# Refining a helical minibinder against the resolvase RecU

The target was RecU from Entomoplasmatales, an enzyme that cuts the four-way DNA structures called Holliday junctions. Its binding site combined a largely hydrophobic helical surface with strands and loops bearing acidic and aromatic side chains.

Target sequence, possibly a single domain: MIPLKNKGMFLETILNITNKKYNDENICLVNKIPTNFKILSNEFSDKRTFVFDQNYNCDYIGVYKGEYIEFEAKETSKKYFDFNLIRNNQNEKMQKVNNYGGLSFLIIYFSEFETYFLADYISVKQWVFNNKKRVPYEWFTKFAYEIFLSSDLKLDYLKGINNILKK

Starting binder, 65 residues: DEREERREERIERMAENVEDRGRNIIELMGNYDGSEDPDEDEVVEQLLDRLQRFLRRLLRRLERA

Folding the sequences together gives this model.
């Protein structure tokens, strides 16, 4: 058995399992967008950030109940979420998704407290604009929707989406 | 003070989470039959390790009180 060496990928692995199970159960389709790592050695092109074009989307995109969704998933050991962890291109895309009637959100795992939250992207952005880039854990306990990892290894984030979509 | 109230809320939440995570892991391990998905095996192994670390953090906070 190969030892586990991939600390910091726990939330991604949970979502991979969750999204596969949602698809297998015919509930929703959510895919992870690949990250590009191949760029550091090319001196002949503008190899900097331009070669990273595949990273302009959010980490996850999908469809649930006819709603287009995009979201970022972040894990932190801090007592706050640093909004700067969301890249500028991702911020632009999530704003556009919202402007066009889709749903953009964040899934944040606070490992210090072993809690998971789903937060509406626009709500987090408004708070950051009016306050600061470091969003405290207590903001999430009061204004985000806490989601839970079930005993069948699904992170129940669709409950959080349903909460945002209440009419 | 608001800071002291926030600290108490965090500790209460941590204690509830230790209980919930422990119950979830016990249920998971009682029903877990092995999987063709190695990602599930990885998550199960990490849940125990993370619960142990989380319990240590909670105990340290209680000792400071």
């Amino acid at each position: 058995m190969i030892p586990l060496k991939n600390k910091g990928m726990f939330l991604e692995t949970i979502l991979n399992i969750t999204n596969k199970k949602y698809n297998d159960e015919n509930i929703c389709l959510v895919n992870k967008i690949p990250t590009n790592f191949k760029i550091l050695s090319n001196e002949f092109s503008d190899k900097r950030t331009f070669v990273f074009d595949q990273n302009y989307n959010c980490d996850y995109i999908g469809v649930y109940k006819g709603e287009y969704i995009e979201f970022e998933a972040k894990e932190t050991s801090k007592k706050y979420f640093d909004f700067n962890l969301i890249r500028n291109n991702q911020n632009e895309k999530m704003q556009k998704v919202n402007n066009y009637g889709g749903l953009s959100f964040l899934i944040i795992y606070f490992s210090e407290f072993e809690t998971y939250f789903l937060a509406d992207y626009i709500s987090v952005k408004q708070w950051v604009f009016n306050n600061k880039k470091r969003v405290p854990y207590e903001w999430f306990t009061k204004f985000a929707y806490e989601i839970f990892l079930s005993s069948d290894l699904k992170l129940d984030y669709l409950k959080g989406i349903n909460n945002i979509l209440k009419k | 003070d608001e800071r002291e109230e926030r600290r108490e809320e965090r500790i209460e939440r941590m204690a509830e989470n230790v209980e919930d995570r422990g119950r979830n892991i016990i249920e998971l391990m009682g029903n877990y039959d092995g999987s063709e998905d190695p990602d599930e095996d990885e998550v199960v192994e990490q849940l125990l390790d993370r619960l142990q670390r989380f319990l240590r953090r909670l105990l340290r906070r209680l000792e400071r009180a």

All structures and binding effects here were computed rather than measured, and they may be mistaken.

The binder's first helix ran from target Glu138 past Phe113 to Ser151. Its second helix covered target Phe10 and Ile17 and reached the loop carrying Glu112. Each variant was compared with the parent sequence, meaning the best design up to that point.

## 1. Asp37→Asn + Glu45→Ile

Asp37→Asn + Glu45→Ile was predicted to impair binding severely. Neither loop residue Asp37 nor second-helix Glu45 had touched the target consistently, yet the variant could not be placed reliably. Both mutations removed negative charge, but the contacts did not explain the result.

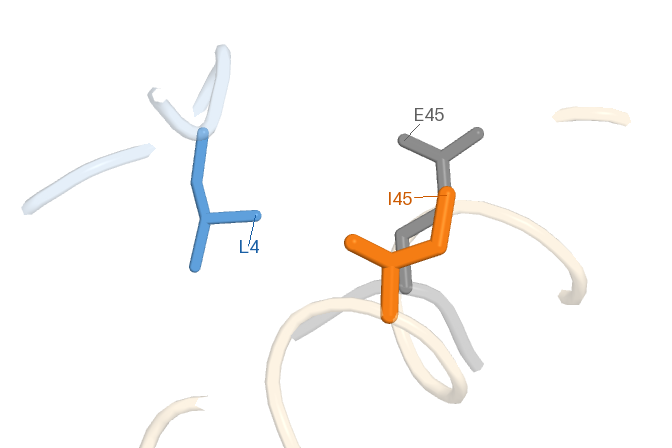
Glu45→Ile is shown with target Leu4, with the old side chain gray, the new one orange and the target blue. Here and below, any dashes link polar atoms that lie close in one sampled model; only those that persist from model to model count as bonds in the text.

## 2. Arg6→Gln + Glu45→Arg

Arg6→Gln + Glu45→Arg came out far behind in the prediction, with no dependable binding arrangement. In the first helix, Arg6 had rested against target Glu138, which a shorter, neutral glutamine may suit less well. The charge reversal at binder position 45 could equally have been responsible.

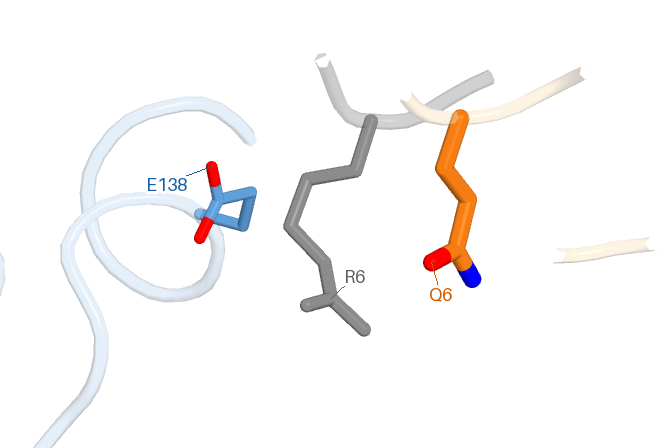
Arg6→Gln appears beside target Glu138, with the variant superimposed on the parent's pose.

## 3. Asn24→Ser + Phe54→Tyr

Asn24→Ser + Phe54→Tyr was predicted to be strongly deleterious, leaving the binder's position uncertain. First-helix Asn24 had hydrogen-bonded to the backbone of target Leu149 and Ser151, while second-helix Phe54 had lain against target Phe113 and Glu114. Serine may have been too short to reach, or tyrosine's hydroxyl hard to accommodate.

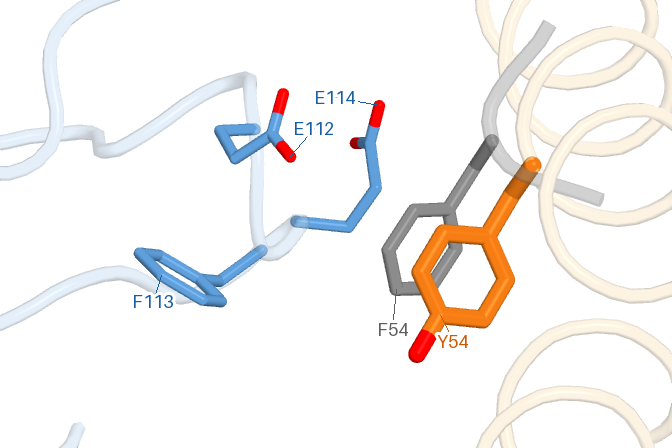
Phe54→Tyr is shown with target Glu112, Phe113 and Glu114.

## 4. Arg10→Met + Arg57→Trp

Arg10→Met + Arg57→Trp was predicted to diminish binding greatly, and no trustworthy complex emerged. Binder Arg10, although close to the like-charged target Lys79, had touched target Phe113 and formed a salt bridge with Glu138. Binder Arg57 had paired with target Glu112 and Glu114 and hydrogen-bonded to the backbone of Ser111 and Glu112. Hydrophobic replacements probably left these acidic side chains without suitable partners.

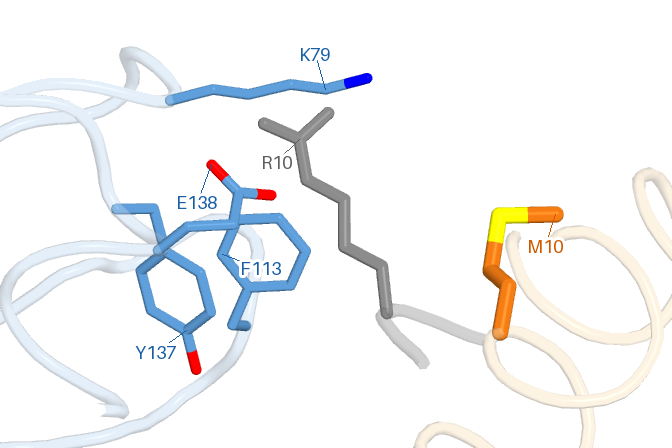
Arg10→Met is drawn among target Lys79, Phe113, Tyr137 and Glu138.

## 5. Val43→Trp + Arg50→Val

With Val43→Trp + Arg50→Val, the design fell far behind in the prediction and had no reliable placement. In the second helix, Val43 had nestled among target Phe10, Thr13, Ile14 and Ile17, where tryptophan may have been too bulky. Binder Arg50 had leaned on target Phe10, paired with Glu75 and hydrogen-bonded to Tyr109. Valine could supply neither polar interaction.

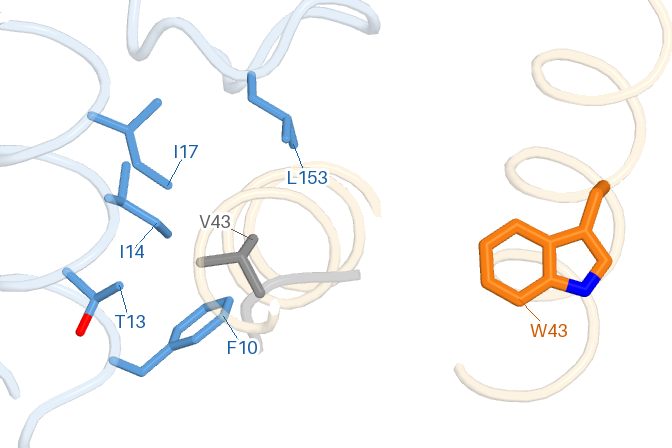
Val43→Trp, overlaid on the parent's pose, is shown with target Phe10, Thr13, Ile14, Ile17 and Leu153.

## 6. Glu42→Thr + Phe54→Leu

Glu42→Thr + Phe54→Leu was predicted to impair binding sharply, and the new contacts were too uncertain to read. Binder Glu42 had only grazed target Leu4, Asn6 and Thr13. Losing the aromatic ring beside target Phe113 therefore seemed the likelier cause, though this was not tested alone.

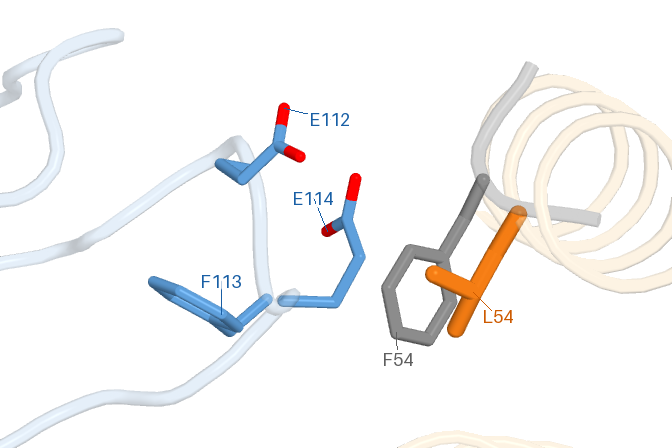
Phe54→Leu appears with target Glu112, Phe113 and Glu114.

## 7. Phe54→Asn + Arg57→Asn

Phe54→Asn + Arg57→Asn was predicted to be highly deleterious and gave no credible binding mode. These binder residues, about a helical turn apart, had together gripped the target from Ser111 to Glu114. Asparagine offers neither phenylalanine's broad nonpolar face nor arginine's reach and charge, which plausibly loosened that grip. The starting design remained the parent sequence.

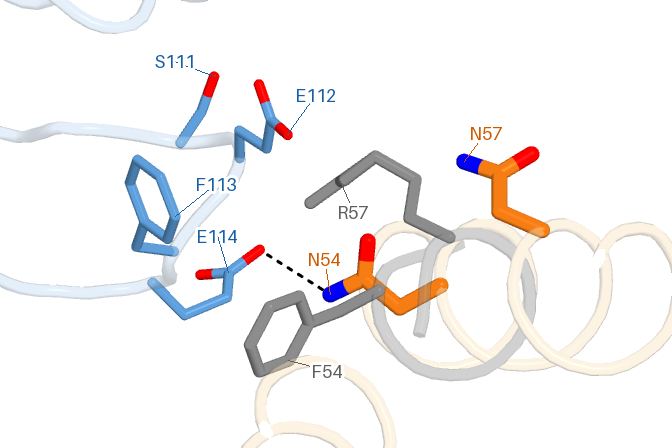
Phe54→Asn + Arg57→Asn is shown along target Ser111 to Glu114.

## 8. Asp20→Arg + Leu55→Lys

Asp20→Arg + Leu55→Lys was predicted to improve binding. First-helix Asp20 had made no lasting contact, whereas arginine reached target Phe148. Its long chain and flat, cationic tip are well suited to an aromatic ring. Binder position 55 engaged the target in neither form, making Arg20 the more plausible contributor without proving it. Both mutations entered the parent sequence.

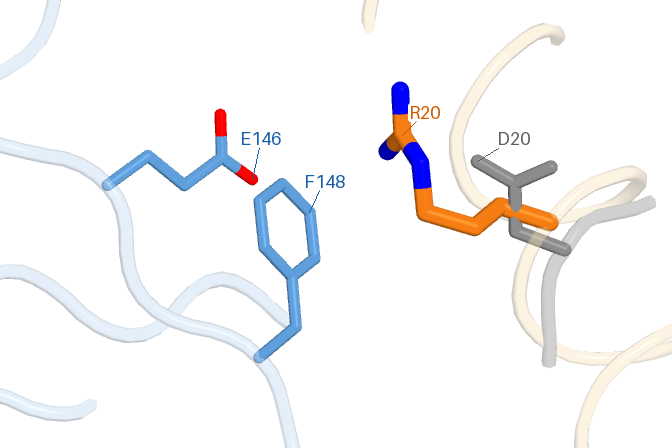
Asp20→Arg is drawn with target Glu146 and Phe148.

## 9. Asn31→Arg + Arg61→Tyr

Asn31→Arg + Arg61→Tyr came out ahead in the prediction. Late in the first helix, Arg31 hydrogen-bonded to target Ser151, where asparagine had lacked a regular partner.

In the second helix, Arg61 had formed a salt bridge with target Glu112 but sat near the positive Lys79. Tyrosine hydrogen-bonded to both and rested against target Glu112 and Phe113, perhaps relieving repulsion while adding aromatic packing. Either mutation could have helped, and both were carried forward.

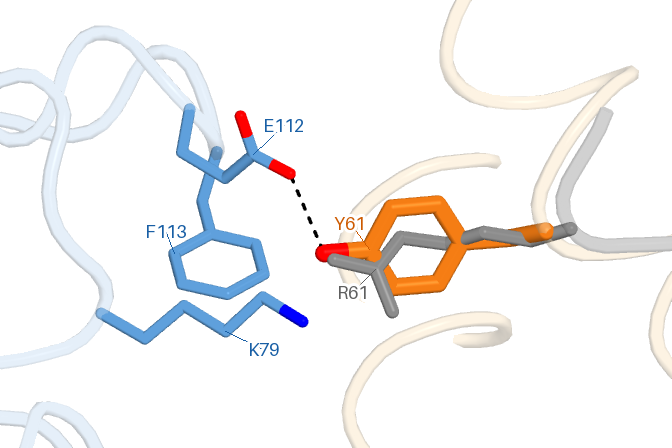
Arg61→Tyr is shown with target Lys79, Glu112 and Phe113.

## 10. Arg50→Ser + Phe54→Gln

Arg50→Ser + Phe54→Gln was predicted to diminish binding drastically, and the complex could not be modelled with confidence. Serine probably could not replace arginine's reach to target Phe10, Glu75 and Tyr109, while glutamine removed the ring beside target Phe113. The parent sequence was retained.

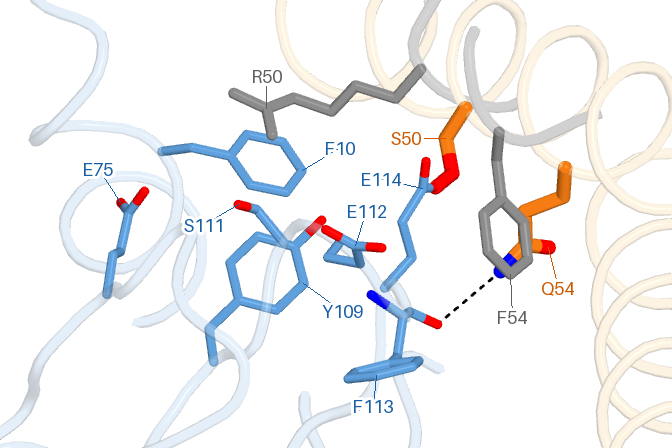
Arg50→Ser + Phe54→Gln appears with target Phe10, Glu75, Tyr109 and Ser111 to Glu114.

## 11. Asn17→Thr + Arg21→Asn

Asn17→Thr + Arg21→Asn was predicted to be roughly neutral. In the first helix, Thr17 touched target Glu114 in place of asparagine's hydrogen bond to the Phe113 backbone. Binder Asn21 merely brushed target Glu114, giving up arginine's salt bridge and backbone hydrogen bond. A new salt bridge between binder Arg20 and target Glu146 may have compensated. Neither mutation was kept.

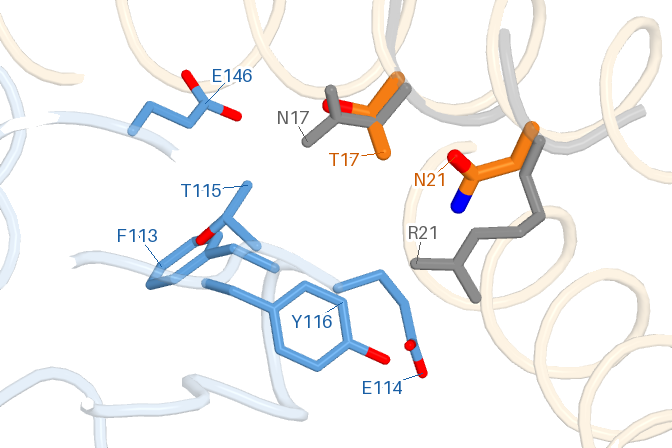
Asn17→Thr + Arg21→Asn is shown with target Phe113 to Tyr116 and Glu146.

## 12. Asn24→Leu + Glu42→Ala

Asn24→Leu + Glu42→Ala was predicted to boost binding. Binder Leu24 exchanged asparagine's backbone hydrogen bonds for packing along target Leu149, Ser150 and Ser151. Covering this loop with a larger nonpolar side chain may have outweighed those bonds, something the small serine tried earlier could hardly offer.

Binder position 42 had no persistent contact before or after, though its lost charge could have mattered. Elsewhere, binder Arg57 regained its salt bridge with target Glu114, while binder Val43 and Tyr61 lost packing against target Ile17 and Glu112, respectively. This variant became the parent sequence.

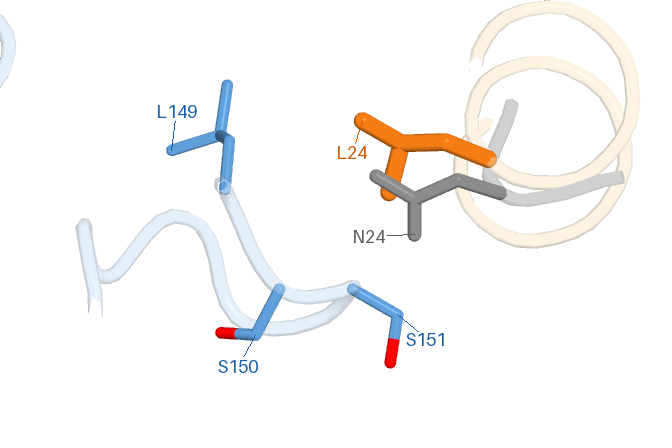
Asn24→Leu is drawn beside target Leu149, Ser150 and Ser151.

## 13. Arg13→Tyr + Asn17→Thr

Arg13→Tyr + Asn17→Thr came out behind in the prediction. First-helix Arg13 had hydrogen-bonded to target Tyr137, touched Thr141 and formed a salt bridge with Glu146. Tyrosine engaged only Glu146, through packing and a hydrogen bond, and binder Thr17 just skimmed target Phe113 and Glu114.

Binder Arg21 gained a hydrogen bond to the target Glu114 backbone, but binder Arg6 and Tyr61 lost their packing against target Glu138 and Phe113, respectively. The variant was discarded.

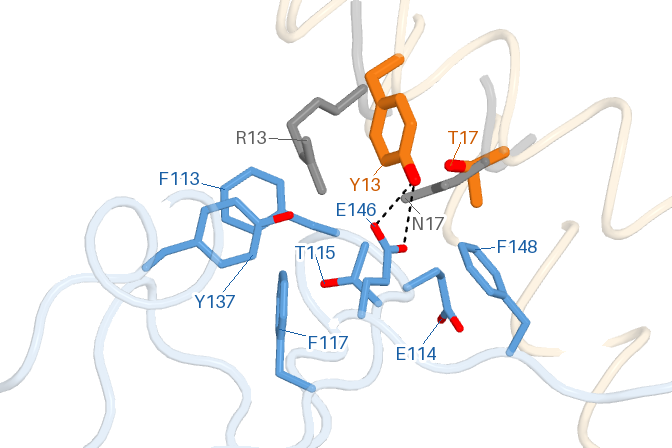
Arg13→Tyr + Asn17→Thr appears with target residues including Phe113, Glu114, Tyr137 and Glu146.

## 14. Arg21→Ile + Asp39→Glu

Arg21→Ile + Asp39→Glu came out about level in the prediction. Binder Ile21 lay against target Glu114 without the former salt bridge, and second-helix Glu39 touched target Thr13 and Ile17 as aspartate had. Binder Asn17 gained a hydrogen bond to the target Glu114 backbone, and binder Tyr61 settled against target Glu112 again, possibly offsetting the lost charge pair. The parent sequence stayed unchanged.

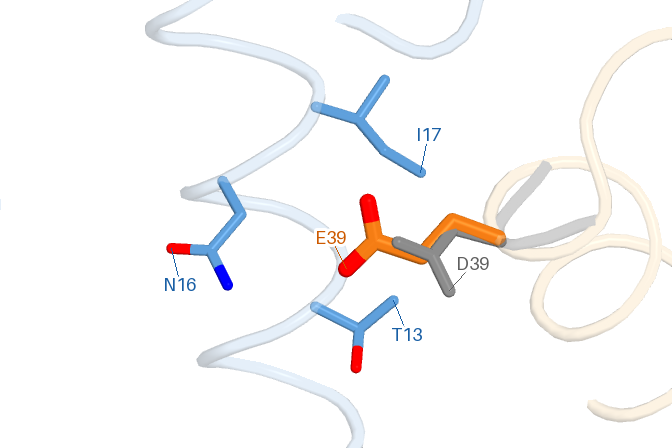
Asp39→Glu is shown with target Thr13, Asn16 and Ile17.

## 15. Arg13→Tyr + Gln46→Glu

Arg13→Tyr + Gln46→Glu was predicted to impair binding severely and was not kept. Binder Tyr13 touched target Thr115 and hydrogen-bonded to Glu146, while binder Tyr61 again parted from target Phe113. Second-helix Glu46 retained glutamine's contact with target Phe10 but not Leu4. Placing a negative charge against that hydrophobic surface may have deepened the loss.

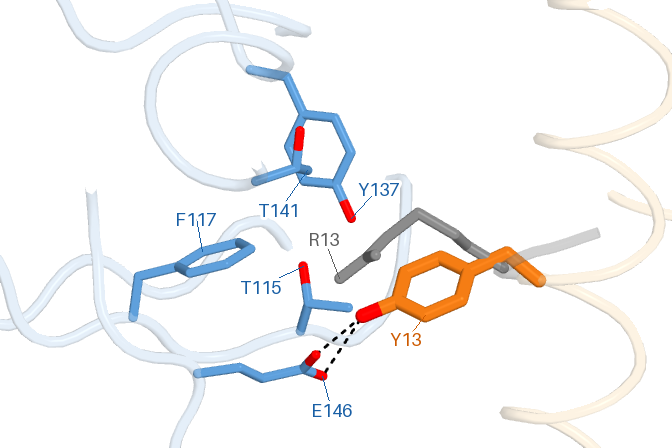
Arg13→Tyr is drawn with target Thr115, Phe117, Tyr137, Thr141 and Glu146.

## 16. Arg13→Tyr + Ile25→Val

Arg13→Tyr + Ile25→Val was predicted to be deleterious and was set aside. First-helix position 25 had no stable target contact with either residue. Binder Tyr13 touched and hydrogen-bonded to target Glu146, and binder Asn17 and Arg21 gained hydrogen bonds to the target Glu114 backbone, but binder Tyr61 lost target Phe113. Tyrosine's poor showing with different companion mutations suggested that arginine's charge and reach mattered at position 13.

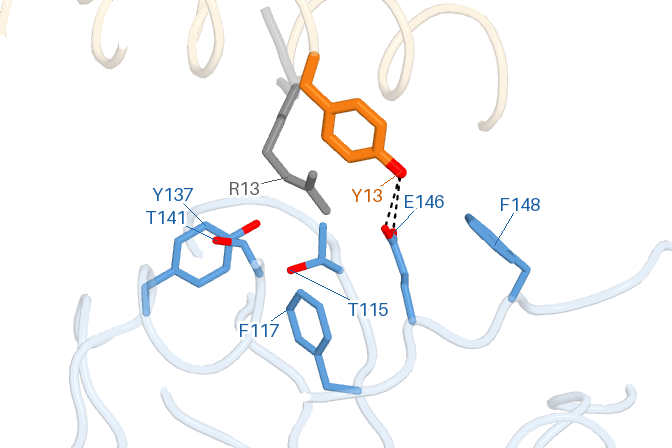
Arg13→Tyr appears among target residues including Tyr137, Thr141, Glu146 and Phe148.

## The final design

The best design was variant 12, carrying Asp20→Arg + Asn24→Leu + Asn31→Arg + Glu42→Ala + Leu55→Lys + Arg61→Tyr. It came out far ahead of the starting binder in the prediction, with a confidently modelled interface.

Final sequence: DEREERREERIERMAENVERRGRLIIELMGRYDGSEDPDEDAVVEQLLDRLQRFKRRLLRYLERA

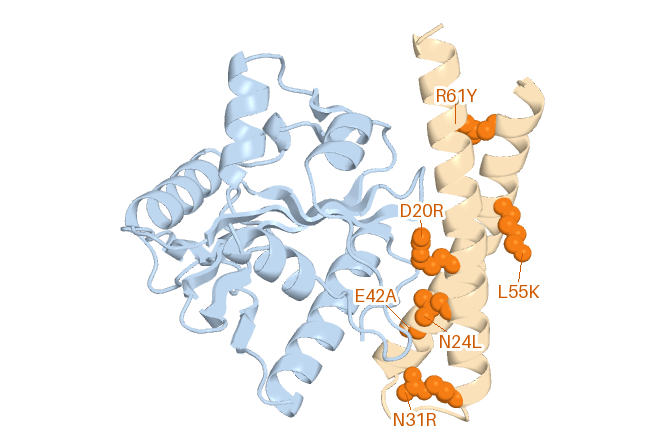
The final complex is shown with the target pale blue, the binder pale orange and the mutated side chains as orange spheres.

## What this target wants from a binder

Because mutations came in pairs, the preferences at single positions remained inferences. The predictions favored binder arginines facing the target's acidic residues: Arg10 at Glu138, Arg13 at Glu146, Arg50 at Glu75, and Arg57 at Glu112 and Glu114. They also favored aromatic Phe54 and Tyr61 against target Phe113, with compact Val43 and uncharged Gln46 on the target's helical surface.

Further along the first helix, they favored a long Arg20 on target Phe148, a nonpolar Leu24 along target Leu149 to Ser151, and Arg31 hydrogen-bonding to the target Ser151 backbone. Binder positions 21 and 39 appeared more tolerant.

The changes to avoid, according to the predictions, were removing the arginines at 10, 13, 50 or 57, adding bulk at 43, placing an acid at 46, and replacing Phe54, even with tyrosine. Glu45 also warranted caution, since both variants that altered it fell far behind despite its lack of a consistent target contact.